A tryptophan closes the chain of the target, a SnoaL-like domain-containing protein from Pseudomonadota, and lies in a binding site built largely from loops and helices. Facing it is a helical minibinder of 86 residues. All structures and binding effects here are model predictions, so experiments might show something different.

Target sequence: MRNTLRNFSFILLCATAGMVQAADDAKAVVEGYMAAWNAHDVDKAASFLAEDAVYFDATVGTPQKGRVAARDNVIKVFVGAVPDLTWKMTSEPIVSPDGIAFQWEFAGNNSGAWSAETPATNKPLKFEGVSFVRVKDGKITYQGDYYDALGFNKQLGW

Starting binder: GEKVRYSQLQAVPGMNYMIGKFLKEHGLDEDEIWLRLNRRARRALRPLIDELVGEMTREELEEFLRRFRAEMERVMEEFLREVRAE

A model of the two together, with the target as the first chain:
């Protein structure tokens, strides 16, 4: 009884400590990830994503599957279109062992083209949103960015 | 030919840009009208946008863009006729 109870208490304590460490790790991963975005370093930002990561952007509305797709289809596009971007948390995040949810502000100037077919507007952007990010083994496995897509388009004159 | 990648995040902004330009040119610059056309276009362009799953040659990209623009023009012109008939 006593040894069994002591072992149960140790196992439970180790489990809760592991959950706290995993939550701290998730926050650190996302903070580093956002720092890479703010450094406008596409490859470094992408390196925080798992190879099979899924990236949902509200403008696209269809999940991008894989690190390469997320890098080339989302990160590179935004960094290219808004080369002076800033992306920062605007409130204390909600943190768990497997992820982080946070409110943010994205700001900068649309001085780069979105594609050969969609020119730069040279208009400022400043919009808020929420991200839901899942982290496993030190890598982002899911990122969902949720924001006012109509407001985003209106700021660009679209 | 040289391989290039053209993403859904590039196609969707292009669609939105075309919608905004078209509606302004026709004096229909209202949020509700914009949303109605956007919904119509996203539905109609879905099969073409779904083709964007990998790399392609420049020739394949040029053909895709031609088809994309043609379908957008078709959708926008049909929409305009519907709105003016209301």
């Amino acid at each position: 009884m006593r040894n069994t109870l002591r072992n149960f208490s140790f196992i439970l304590l180790c489990a809760t400590a592991g959950m706290v460490q995993a939550a701290d790790d998730a926050k650190a991963v996302v903070e580093g990830y956002m720092a890479a975005w703010n450094a406008h370093d596409v490859d470094k930002a992408a390196s925080f994503l798992a190879e099979d990561a899924v990236y949902f952007d509200a403008t696209v509305g269809t999940p991008q599957k894989g690190r390469v797709a997320a890098r080339d289809n989302v990160i590179k596009v935004f960094v290219g279109a808004v080369p002076d971007l800033t992306w920062k948390m605007t409130s204390e995040p909600i943190v768990s062992p497997d992820g982080i949810a946070f409110q943010w502000e994205f700001a900068g100037n649309n001085s780069g083209a979105w594609s050969a077919e969609t020119p730069a507007t040279n208009k400022p952007l400043k919009f808020e949103g929420v991200s839901f990010v899942r982290v496993k083994d030190g890598k982002i496995t899911y990122q969902g960015d949720y924001y006012d897509a109509l407001g985003f388009n209106k700021q660009l004159g679209w | 030919g040289e391989k290039v990648r053209y993403s859904q995040l590039q196609a969707v902004p292009g669609m939105n840009y075309m919608i905004g330009k078209f509606l302004k040119e026709h004096g229909l610059d209202e949020d509700e009208i914009w949303l109605r056309l956007n919904r119509r276009a996203r539905r109609a362009l879905r099969p073409l946008i779904d083709e964007l799953v990998g790399e392609m040659t420049r020739e394949e990209l040029e053909e895709f863009l031609r088809r994309f623009r043609a379908e957008m023009e078709r959708v926008m012109e049909e929409f305009l006729r519907e709105v003016r008939a209301e």

The binder's first helix runs along the site, with Leu9 among hydrophobic target residues and Pro13 against that tryptophan, Trp158. Each round makes one substitution in the baseline, the best design so far, and only improvements are carried forward.

How would you rate N16T for predicted binding: helpful, harmful or neutral? Very harmful. Asn16, in the binder's first helix, rests against target Asn153 and hydrogen-bonds to it, whereas the threonine variant cannot be placed reliably. A shorter, branched side chain probably fails to reach that partner.

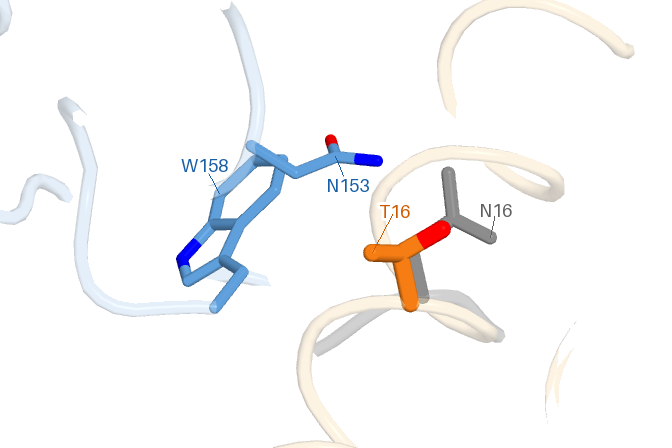
N16T is shown with the old side chain in gray, the new one in orange, and target Asn153 and Trp158 in blue. Throughout, dashed lines are the polar contacts of just the one model drawn; the text follows the consensus of the predictions, so the two can differ.

Would you expect the W34E variant to bind less or more avidly than the baseline? Far less avidly, by prediction. From the second helix, binder Trp34 touches target Leu150, Asn153 and Trp158 and hydrogen-bonds to the Trp158 backbone. Glutamate yields no dependable complex, plausibly because it puts a charge where a broad ring covered nonpolar surface.

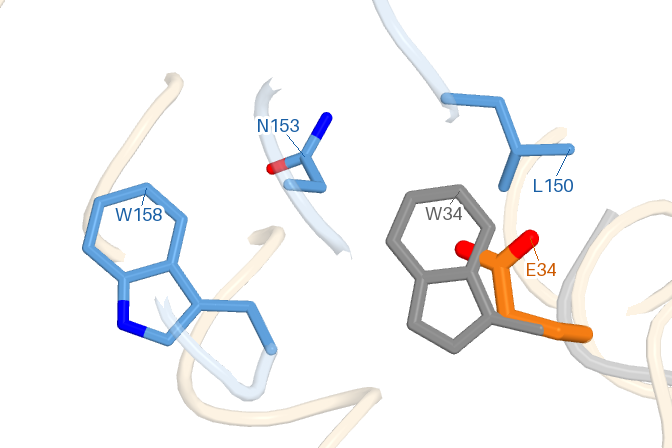
W34E, laid onto the earlier design's pose, is shown with target Leu150, Asn153 and Trp158.

Relative to the baseline, is L65H modelled as a tighter or a looser binder? Neither; it is about the same, so leucine stays. Both side chains lean on target Glu117 from the third helix, suggesting that this contact need not be strictly hydrophobic.

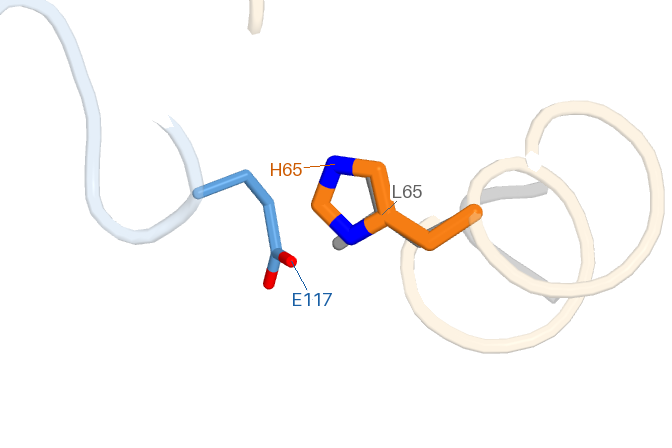
L65H is shown beside target Glu117.

True or false: S7L is predicted to favor binding? False; it disfavors it. Binder Ser7, in the loop before the first helix, lies against target Asn73, and with leucine the binder's placement becomes uncertain. A small polar residue seems better suited beside that amide.

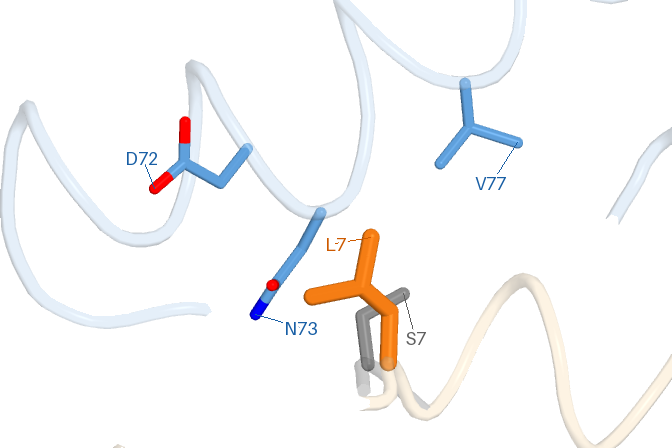
S7L is shown with target Asp72, Asn73 and Val77.

If you tried Q8P, what outcome would you anticipate? The prediction is an improvement, and Pro8 joins the baseline. Glutamine only grazes target Val60, Thr62 and Gln64, while proline settles against Val60 and Asn73. Its rigid ring may also steady the start of the first helix. The gain comes despite a lost salt bridge between binder Arg69 and target Glu117.

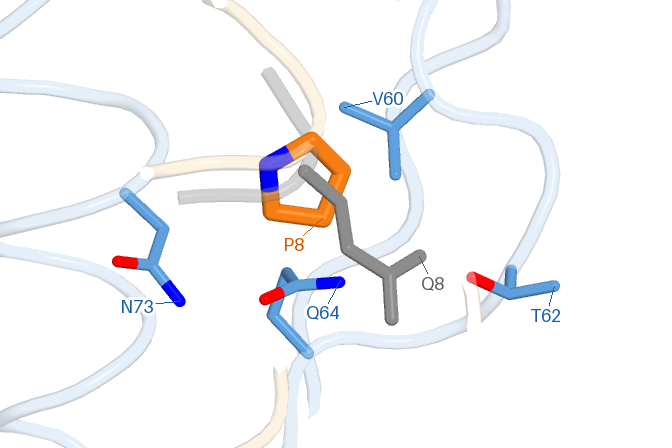
Q8P is shown with target Val60, Thr62, Gln64 and Asn73.

Does L65F help, hurt or leave predicted binding alone? It hurts greatly. Phenylalanine touches target Glu117 as leucine does, the Arg69 bridge returns, and the backbone of binder Gly14 gains a hydrogen bond to target Thr118. These contacts do not explain the decline.

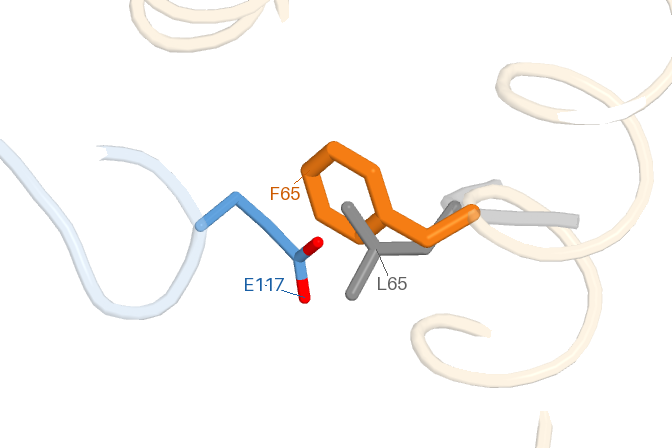
L65F is shown beside target Glu117.

Can you tell whether G14S is computed to bind less or more avidly than the baseline? Less avidly. Gly14, in the binder's first helix, hardly meets target Thr118; serine hydrogen-bonds to it through both backbone and side chain, and the Arg69 bridge reappears. The new bonds may not repay the cost of displacing water from these polar groups.

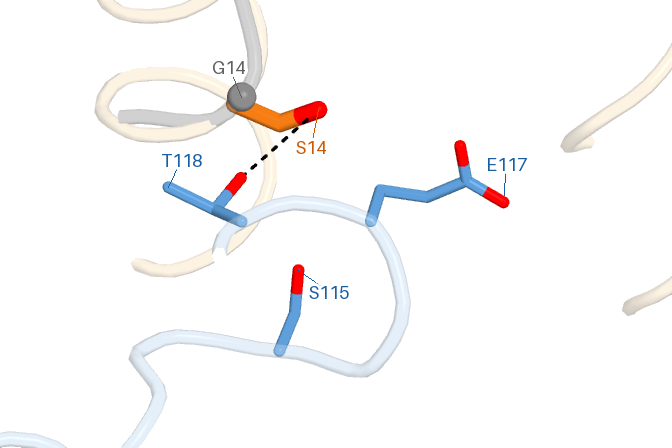
G14S is shown with target Ser115, Glu117 and Thr118.

Is Y6I expected to make a tighter or a looser binder than the baseline? Much looser. In the baseline, Tyr6 of the binder's opening loop lies on target Ser115 and hydrogen-bonds to Glu117. Isoleucine leaves no trustworthy bound arrangement, perhaps for want of both the ring and its hydroxyl.

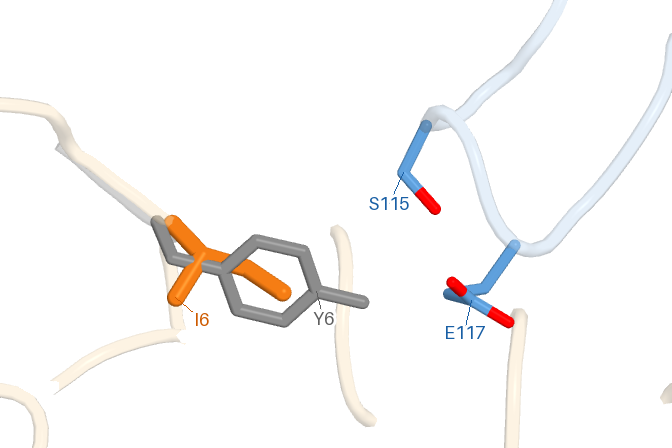
Y6I is shown with target Ser115 and Glu117.

True or false: Y6W would favor modelled binding? False; it strongly disfavors it. Tryptophan merely brushes target Asn73 and Ser115 and lacks tyrosine's bond to Glu117, although the Arg69 bridge forms. Taken with the isoleucine round, this suggests that tyrosine's particular shape and hydroxyl matter more than hydrophobic bulk.

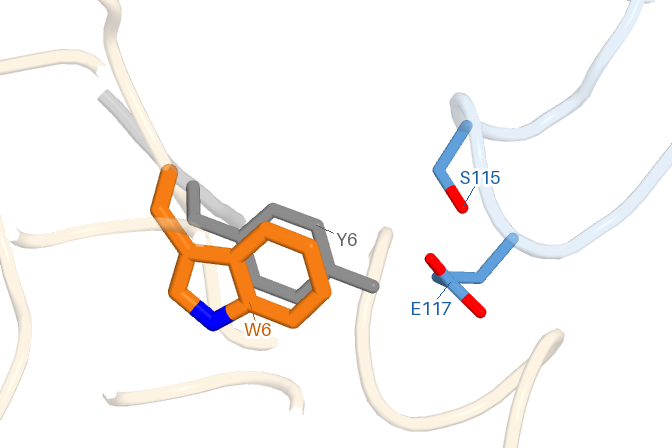
Y6W is shown with target Ser115 and Glu117.

What would you anticipate from N16Y? A steep decline in predicted binding. Binder Asn16 now touches target Trp158 as well as bonding to Asn153, and the tyrosine variant finds no convincing position. Since threonine also fares badly, the spot appears to need an amide of just this reach.

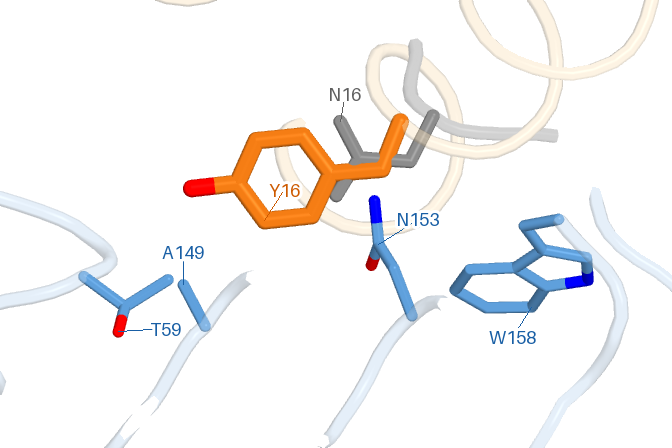
N16Y is shown with target Thr59, Ala149, Asn153 and Trp158.

Would you rate P8T as helpful, harmful or neutral? It is predicted to be very harmful. Threonine keeps proline's contact with target Val60 but not Asn73. Binder Leu9 trades target Thr59 for Asn73, and binder Gln10 and Arg46 lose hydrogen bonds to the backbones of target Trp114 and Val60, respectively. Although binder Gly14 gains a bond to target Thr118, the helix seems less well seated.

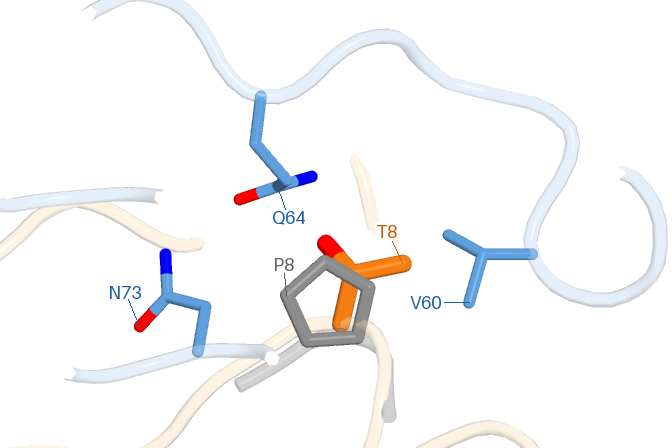
P8T is shown with target Val60, Gln64 and Asn73.

Does P8I bind less or more avidly than the baseline in the model? Far less avidly. Isoleucine retains both of proline's partners, target Val60 and Asn73, yet binder Leu9 again leaves target Thr59, and the same Gln10 and Arg46 bonds disappear. Proline's value therefore probably includes shaping the backbone and positioning its neighbors.

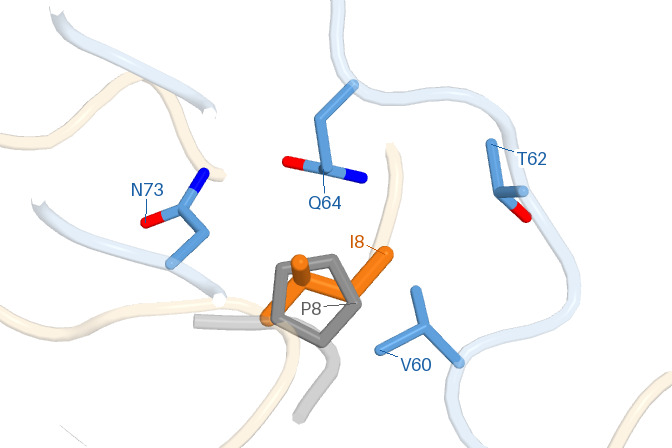
P8I is shown with target Val60, Thr62, Gln64 and Asn73.

Against the baseline, is P47E a tighter or a looser binder? Looser, as computed. Neither residue at this second-helix position keeps a lasting contact with the target, but adjacent Arg46 loses its bond to the backbone of target Val60. The effect may be indirect, through the shape of the helix.

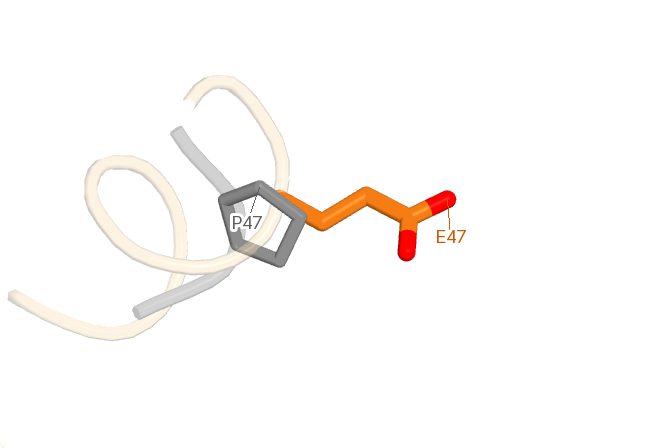
P47E is shown with no target residue close enough to draw.

True or false: P13I would favor predicted binding? True, by a wide margin, and Ile13 enters the baseline. Both residues contact target Trp114 and Trp158, and the Arg69 bridge returns. Isoleucine may fill the space by these rings better, while restoring the backbone hydrogen-bond donor that proline lacks within the first helix.

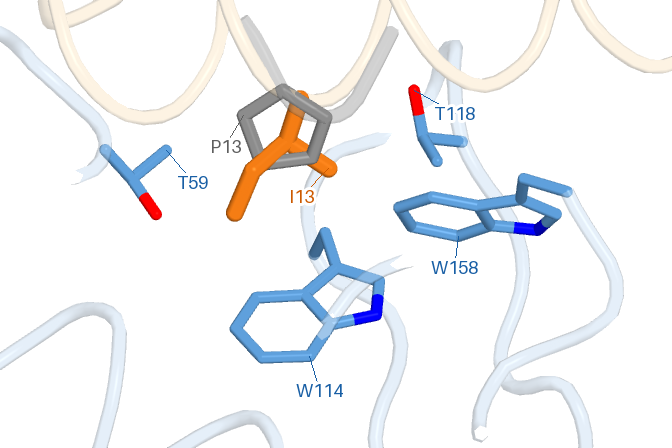
P13I is shown with target Thr59, Trp114, Thr118 and Trp158.

If you tried G14Y, what would you expect? Computed binding improves, and the baseline takes on Tyr14. Where glycine scarcely reaches target Thr118, tyrosine lies against Glu117, whose bridge to binder Arg69 is lost. Covering this loop with a ring may be worth more than serine's hydrogen bonds, though serine was tried on an earlier baseline.

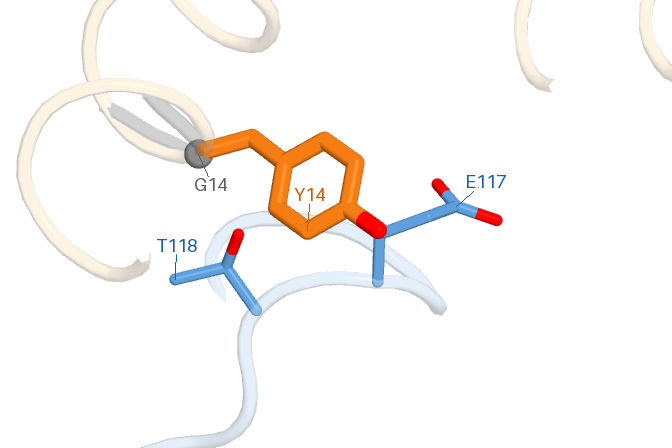
G14Y is shown with target Glu117 and Thr118.

Does Y17W help, hurt or make no difference? It is about neutral in the prediction, so tyrosine stays. At this first-helix position, tryptophan keeps the contacts with target Thr118 and Trp158 but gives up Pro119. Either aromatic ring apparently covers enough of the patch.

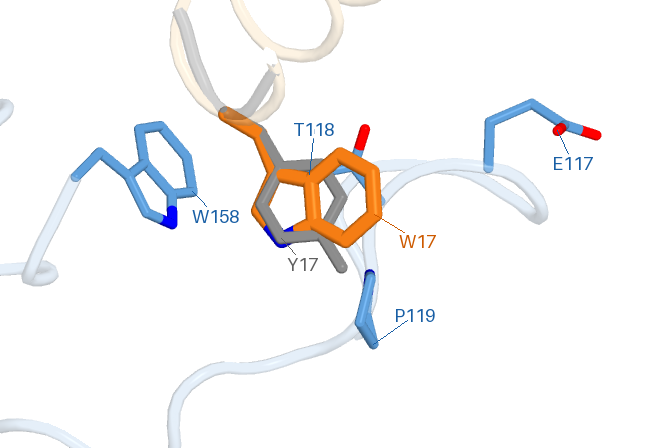
Y17W is shown with target Glu117, Thr118, Pro119 and Trp158.

Would you say S7D binds less or more avidly than the baseline? Far less avidly, the model predicts. Aspartate still touches target Asn73 but loses the hydrogen bond serine makes to its backbone, likely because a carboxylate cannot donate one. Binder Leu9 also loses target Val74, and binder Arg42 its bond to the backbone of target Val60.

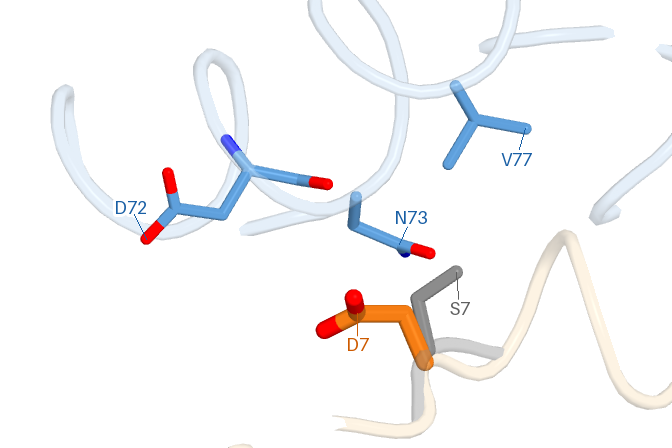
S7D is shown with target Asp72, Asn73 and Val77.

The best design overall carries Q8P, P13I and G14Y and is predicted to bind far better than the start.

Final binder: GEKVRYSPLQAVIYMNYMIGKFLKEHGLDEDEIWLRLNRRARRALRPLIDELVGEMTREELEEFLRRFRAEMERVMEEFLREVRAE

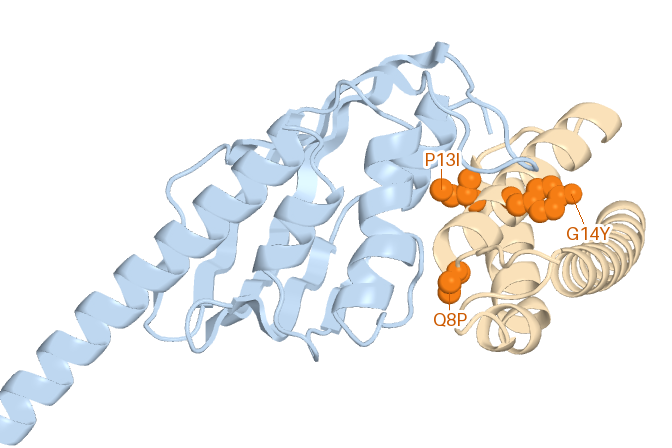
The final complex shows the target in pale blue and the binder in pale orange, with side chains that differ from the start as orange spheres.

The predictions favor a binder whose first helix carries much of the interface: proline at position 8, a branched hydrophobe such as isoleucine at 13 against target Trp114 and Trp158, tyrosine at 14 against Glu117, and an aromatic ring at 17. They also favor compact hydrogen-bonding side chains, binder Ser7 for target Asn73 and binder Asn16 for target Asn153, along with Trp34 in the second helix. Binder Tyr6 and Pro47 outperform the replacements tried, although neither is among the final design's steady contacts.

Other contacts persist but are untested by substitution. Binder Leu9 sits among target Val60, Val74, Val77 and Phe78, binder Arg42 bonds to the target backbone, and binder Arg5 and Asp31 form salt bridges with target Asp72 and Lys154, respectively.

The predictions argue against leucine or aspartate at binder position 7, threonine or tyrosine at 16, an acid at 34 and phenylalanine at 65. They also discourage judging a design by added polar bonds alone, since the Arg69 bridge appears in both better and worse variants. Each proline needs judging by its location: it is favored at 8 and 47, but best avoided at 13.